# Mutating a minibinder against the pG1 domain of fly p190 RhoGAP

The target was the pG1 pseudoGTPase domain of Rho GTPase-activating protein 190 from Drosophila melanogaster. Its binding site spanned several helices and adjoining loops, mixing exposed leucines and methionines with acidic and polar side chains. All structures and outcomes described here were computed, and none was measured in an experiment.

Target sequence: SGSDRTLNLLIVGSEHLASDLLNDIRICTGSKGEYIYENQTYYLNYRIANGDMEAFKAIDVYSSGLICVYSNQQSFETLKDNLERTLLCNLELEDKFENLPIVLVYQPQDLKENEVEYLRNEGMRLSEMLHCDFIDHTQNHQKYVYDILNIVILSLKLTEMKSYEPYPSNHTDL

Starting minibinder, 86 residues: MLTPEEELVISFNLSQEMKRAFRRAVRQGKTLEEVVDEIEDVYDDVLDDNPDVDDDLEDVLEDLLDDFLEFNKGLYDQFMEIRNAQ

The binder's helix 1 ran from target Leu158, Met161 and Lys162 to the region around target Leu88, Asp95 and Glu98. Its helix 3 lay across target Met129 and His131. Each round mutated the running best, and mutations were carried forward only where stated.

## The two helices and their ends

Round 1 introduced Glu6Gln, which was computed to be favorable and was kept. The glutamate had made no steady contact, whereas the glutamine rested against target Tyr164, and binder Phe12 gained contact with target Ser155. A neutral side chain may have been easier to settle beside an aromatic ring than a charged one.

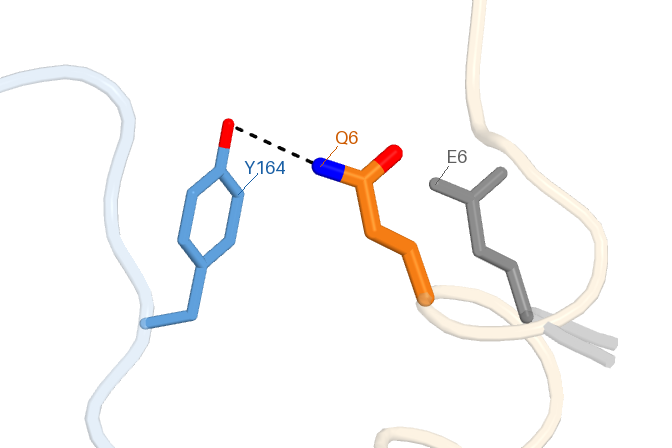
Glu6Gln beside target Tyr164, with the old side chain in gray, the new one in orange and the target residue in blue. In every panel, a dashed line is a polar contact in that particular model; the description keeps to bonds found in a majority of the models.

Round 2 paired Phe71Ile with Gln78Glu and ranked worse than the running best. Binder Phe71 had packed against target Glu128, which isoleucine hardly reached. The new Glu78 formed salt bridges with target Lys80 and Arg125 and met Met129, but also sat near the target's like-charged Glu84. Lost packing or repulsion could have outweighed the gains.

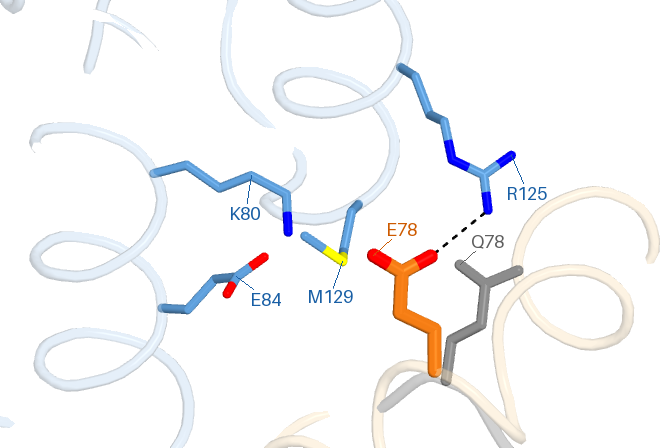
Gln78Glu among target Lys80, Glu84, Arg125 and Met129.

In round 3, Glu5Trp and Gln86Trp together were predicted to be harmful. Binder position 5 gave up its packing against target Met161 and only grazed Glu38 and Leu154. Binder Trp86 kept the glutamine's contacts with target Arg85 and Cys89 and added Asp81, so wider reach at the terminus was not enough to make the pair useful.

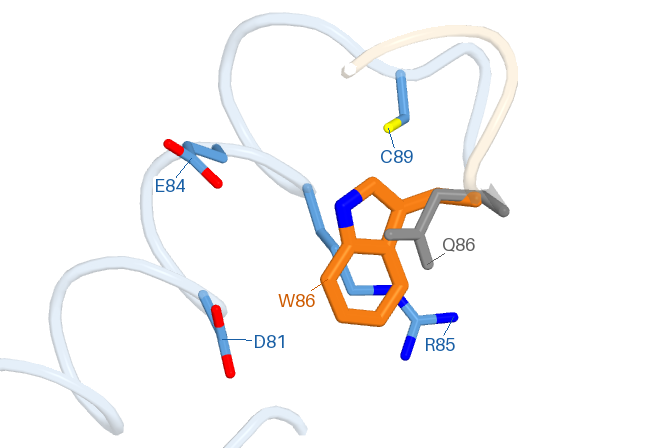
Gln86Trp with target Asp81, Glu84, Arg85 and Cys89.

Round 4 brought Phe12His and Arg23Phe, which ranked better and were both retained. Binder His12 preserved the packing against target Ser155 and Leu158 while adding a hydrogen bond to Thr159. Binder Arg23 had touched target Leu87 and hydrogen-bonded to the Leu130 backbone; phenylalanine instead lay against target Leu88, Leu130 and His131. A polar ring near a hydroxyl and a nonpolar ring among leucines both made chemical sense, though their contributions could not be separated.

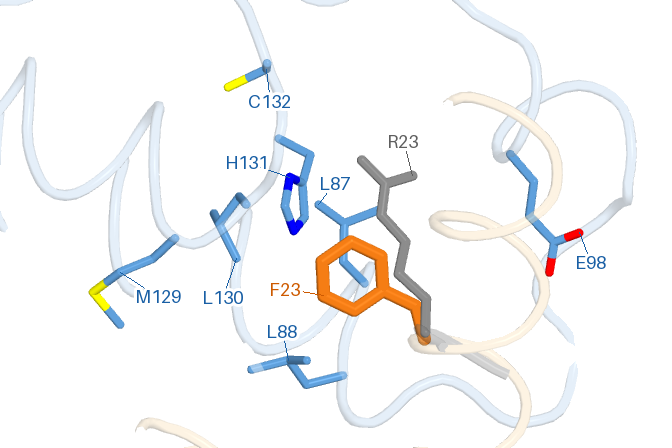
Arg23Phe with target residues including Leu87, Leu88, Leu130 and His131.

Gln28Glu and Leu75Phe, in round 5, were predicted to be harmless, ranking about level, and were not adopted. Binder position 28 only brushed target Leu91 in either form, and position 75 stayed on target Met129. Binder Gln78 gained contact with that methionine as Phe71 lost it, suggesting that packing was merely redistributed.

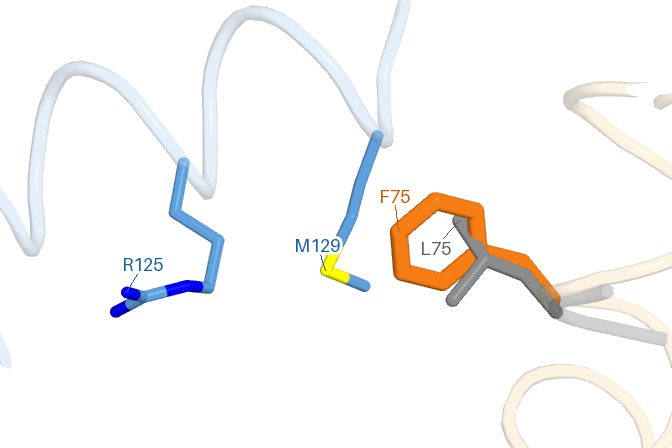
Leu75Phe next to target Arg125 and Met129.

## The contact face of helix 1

Round 6 combined His12Tyr with Phe23Asn, and the result was expected to be a far weaker binder. It could not be placed reliably on the target, so its new contacts were unknown. The mutations removed both the histidine that bonded to target Thr159 and the ring covering target Leu88 and Leu130, for which a small polar amide was probably a poor substitute.

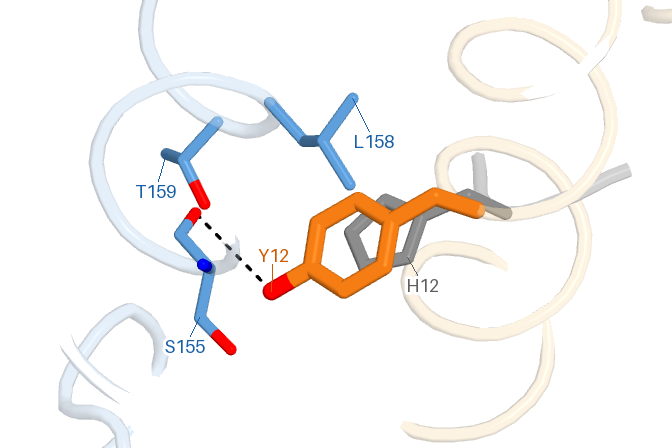
His12Tyr with target Ser155, Leu158 and Thr159.

Round 7, Val9Tyr with Phe23Ile, was computed to be strongly unfavorable. Again no trustworthy binding arrangement emerged. Tyrosine may have crowded the spot where valine met target Met161 and Lys162, or branched isoleucine may have failed to replace a flat ring against target Leu88, Leu130 and His131.

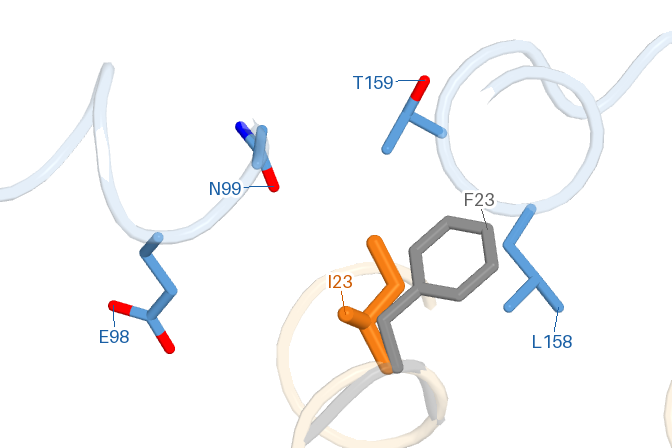
Phe23Ile, with the earlier binder overlaid on the new pose, near target Glu98, Asn99, Leu158 and Thr159.

With His12Lys and Gln16Asn, round 8 ranked worse. Lysine abandoned the histidine's contacts with target Ser155, Leu158 and Thr159 for Leu154, while binder position 16 made only glancing contacts before and after. The binder shifted, and its Arg24 lost a salt bridge to target Asp95. A ring at position 12 may have helped keep the helix aligned.

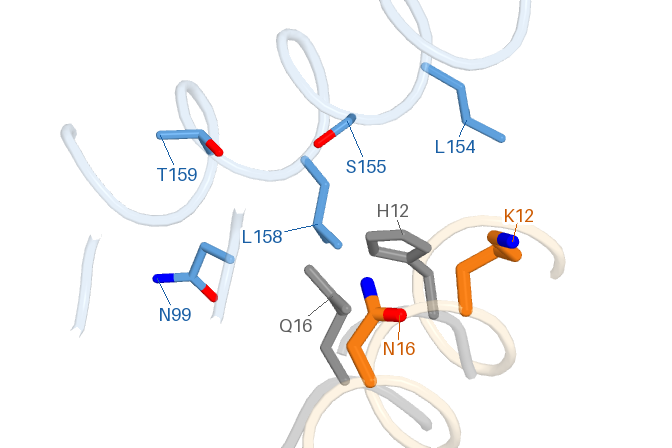
His12Lys and Gln16Asn with target Asn99, Leu154, Ser155, Leu158 and Thr159.

## Helix 3 and the early turns of helix 1

Round 9 tried Leu75Phe with Phe79Met, a pair predicted to be slightly helpful, and both joined the running best. Where leucine had touched only target Met129, binder Phe75 also reached target Arg125 and Glu128. Binder Met79 kept the old contacts with target Leu88 and Met129. Since Leu75Phe had brought no gain in round 5, a flexible neighbor may have let the ring settle, though methionine could also have helped independently.

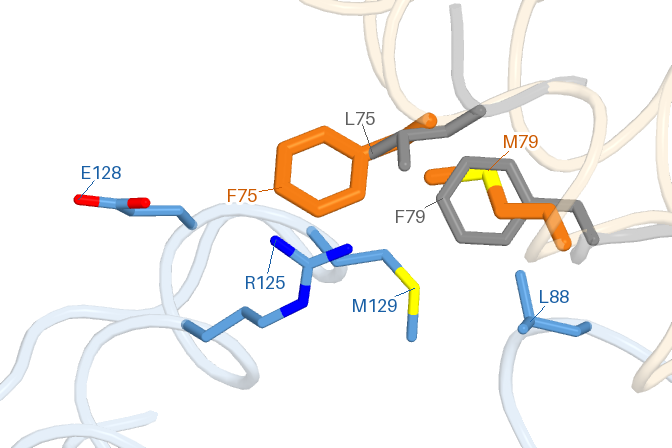
Leu75Phe and Phe79Met with target Leu88, Arg125, Glu128 and Met129.

Arg83Trp, alone in round 10, ranked far worse. The arginine had skimmed target Leu88 and Cys89, and tryptophan packed against Cys89. That local change did not explain so large a drop. Farther away, binder Lys19 lost its hydrogen bond to the target His131 backbone and binder Arg24 lost its bridge to target Asp95, hinting that the bulk disturbed how helix 1 sat.

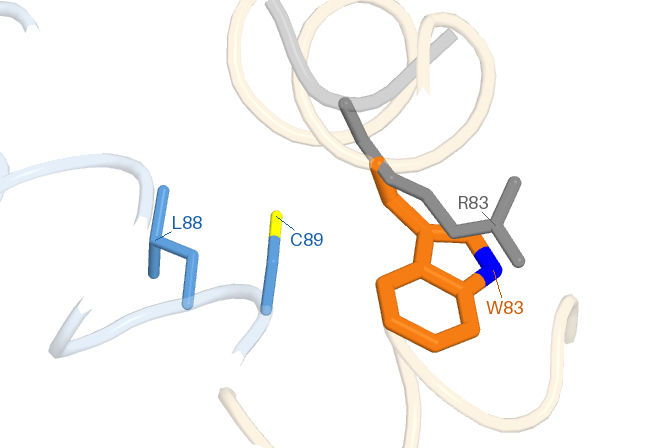
Arg83Trp beside target Leu88 and Cys89.

Round 11 made Val9Ala and Asn72Thr, which were predicted to be very harmful. The valine had contacted target Met161 and Lys162, and the asparagine had hydrogen-bonded to target His131. Contacts on both helices were thus put at risk together, but without a dependable structure the cause remained unclear.

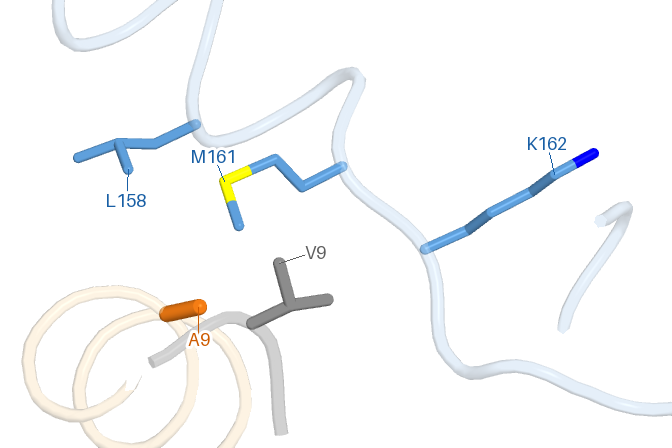
Val9Ala with target Leu158, Met161 and Lys162.

In round 12, His12Trp plus Asn72Ser was computed to be unfavorable. Tryptophan touched target Ser155 as well as Leu158, the histidine's only partner in this comparison. Serine lost the hydrogen bond to target His131, and binder Arg20 and Arg24 lost their salt bridges to target Glu98. The extra ring surface apparently did not offset the polar losses.

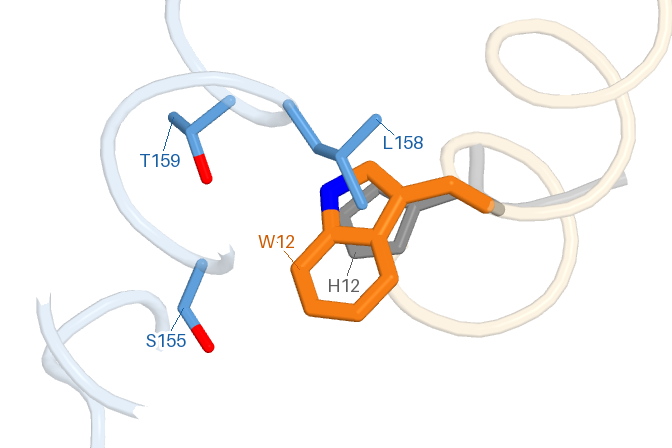
His12Trp alongside target Ser155, Leu158 and Thr159.

## Opposite ends of helix 1

Round 13 tested Arg27Met, giving a design expected to be a weaker binder. The arginine had hydrogen-bonded to the backbone of target Leu87 and Asn90, packed along that stretch and against Leu93, and formed a salt bridge with target Glu98. Methionine retained only packing against target Leu88 and Cys89. It could mimic arginine's nonpolar stem, so the missing charged, hydrogen-bonding tip was the likely cost.

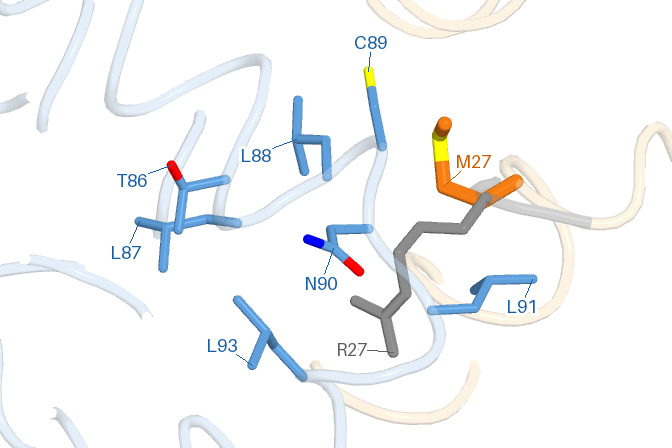
Arg27Met with target Thr86 through Leu91, and Leu93.

Gln6Ile in round 14 was computed to be neutral, leaving the running best unchanged. Glutamine, by then resting on target Pro166, gave way to an isoleucine on target Pro168. This edge position seemed to accept either a polar or a nonpolar uncharged side chain.

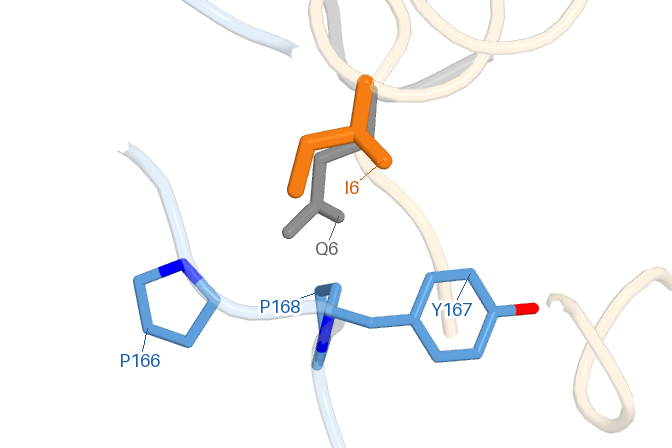
Gln6Ile near target Pro166, Tyr167 and Pro168.

Round 15 joined Gln6Met to Arg27Ser and ranked far worse. Methionine lost target Pro166 and found no steady replacement. Serine bonded to the target Leu88 backbone and touched Leu91, but lacked arginine's salt bridge and broad packing. Given round 13, losing binder Arg27 probably contributed, although its share was not isolated.

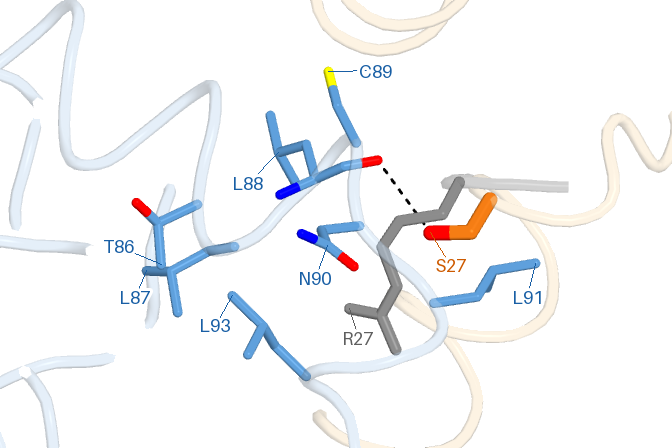
Arg27Ser with target Thr86 through Leu91, and Leu93.

## Along helix 3 and across to the target's Met161 patch

Round 16 introduced Glu7Lys and Asn72Thr, which were computed to be slightly favorable and were carried forward. Binder position 7 had no steady target contact either way, and threonine dropped the hydrogen bond to target His131, so local contacts did not explain the gain. Elsewhere, binder Gln16 gained a hydrogen bond to the target Asn99 backbone. The asparagine's bond looked dispensable, making its loss alone an unlikely explanation for rounds 11 and 12.

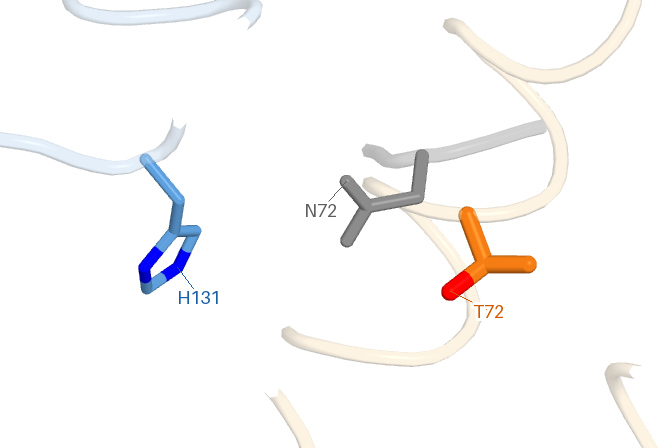
Asn72Thr beside target His131.

Val9Lys and Phe75Ile, in round 17, were predicted to be severely harmful. The complex was too uncertain for contacts to be read. Lysine put a positive charge where valine had met target Met161 and Lys162, while isoleucine removed the ring lying on target Glu128 and Met129. Repulsion, lost packing or both could have been responsible.

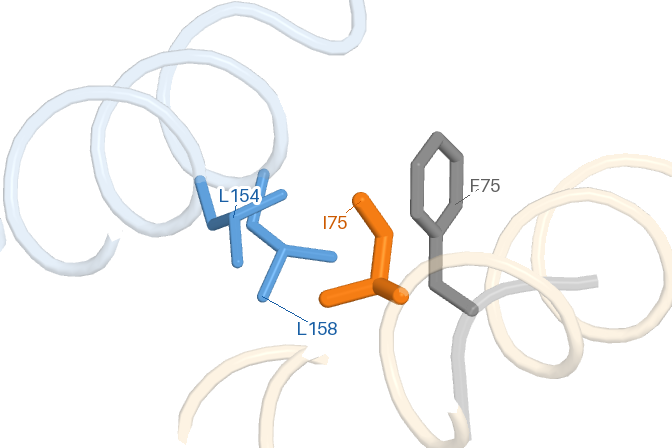
Phe75Ile, with the earlier binder overlaid on the new pose, near target Leu154 and Leu158.

Round 18 applied Gln86Trp by itself, and it ranked worse. Glutamine had hydrogen-bonded to target Arg85 and touched Cys89. Tryptophan packed against both and against target Asp81, but made no such bond. Consistent with round 3, this terminal position appeared to suit a modest polar side chain better than a large ring.

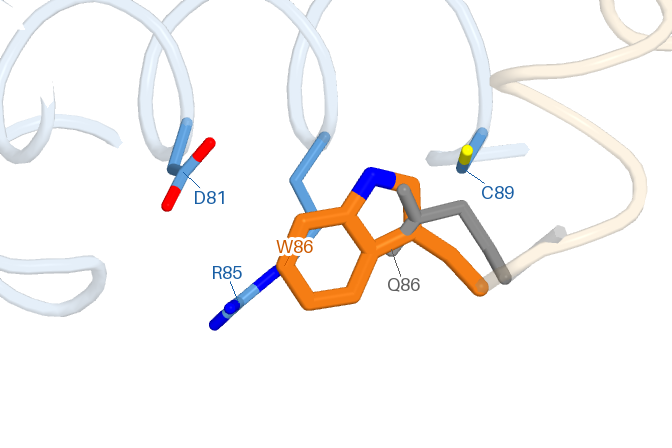
Gln86Trp among target Asp81, Arg85 and Cys89.

Round 19 combined Val9Ala and Gln78Glu, which ranked about the same and were not kept. Alanine held on to target Met161 but lost Lys162; glutamate stayed on target Met129 and added a salt bridge to Arg125. The effects may have been small or may have canceled. Both mutations of round 11 had now been tolerated in other settings, so that result probably depended on the surrounding sequence.

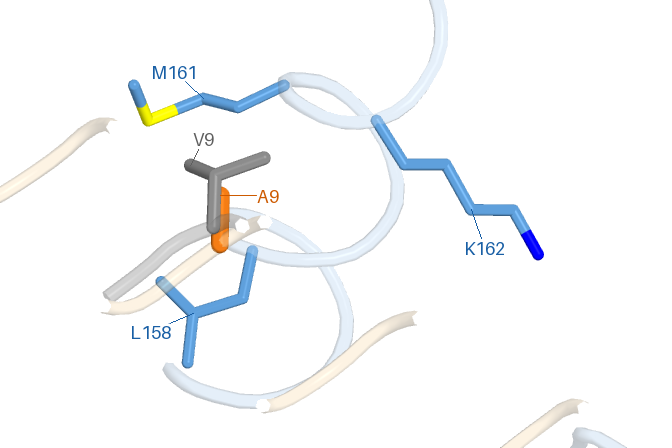
Val9Ala near target Leu158, Met161 and Lys162.

## The whole interface

The best design overall came from round 16 and carried Glu6Gln, Glu7Lys, Phe12His, Arg23Phe, Asn72Thr, Leu75Phe and Phe79Met. It ranked far better than the start, and its interface was predicted with confidence.

Final sequence: MLTPEQKLVISHNLSQEMKRAFFRAVRQGKTLEEVVDEIEDVYDDVLDDNPDVDDDLEDVLEDLLDDFLEFTKGFYDQMMEIRNAQ

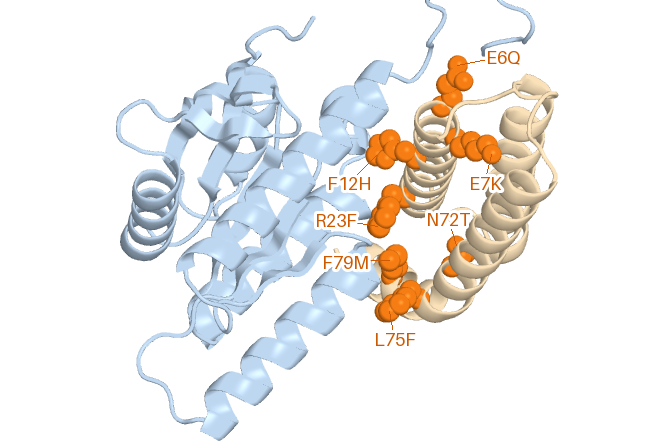
The final complex, with the target in pale blue, the binder in pale orange and side chains that differ from the start as orange spheres.

On binder helix 1, the predictions favored arginine at 27, able to pack along target Leu87 to Asn90, bond to the backbone there and pair with target Glu98. Binder Arg24 complemented it against target Asp95 and Glu98. They also favored phenylalanine at 23 among the target's leucines and histidine at 12 beside target Thr159, though these were only tested in paired mutations. A small nonpolar side chain suited binder position 9, and uncharged glutamine or isoleucine suited position 6.

On binder helix 3, the favored arrangement was a hydrophobic face of Phe68, Phe71, Phe75, Met79 and Ile82 covering target Leu88, Met129 and His131, followed by a polar glutamine at binder position 86. The predictions argued against tryptophan at binder positions 83 and 86 and against replacing Arg27. Less directly, they discouraged bulk or positive charge at 9, swapping out His12, and removing the rings at 23, 71 or 75. Added contacts at the edges were generally a poor trade when the central packing and salt bridges suffered.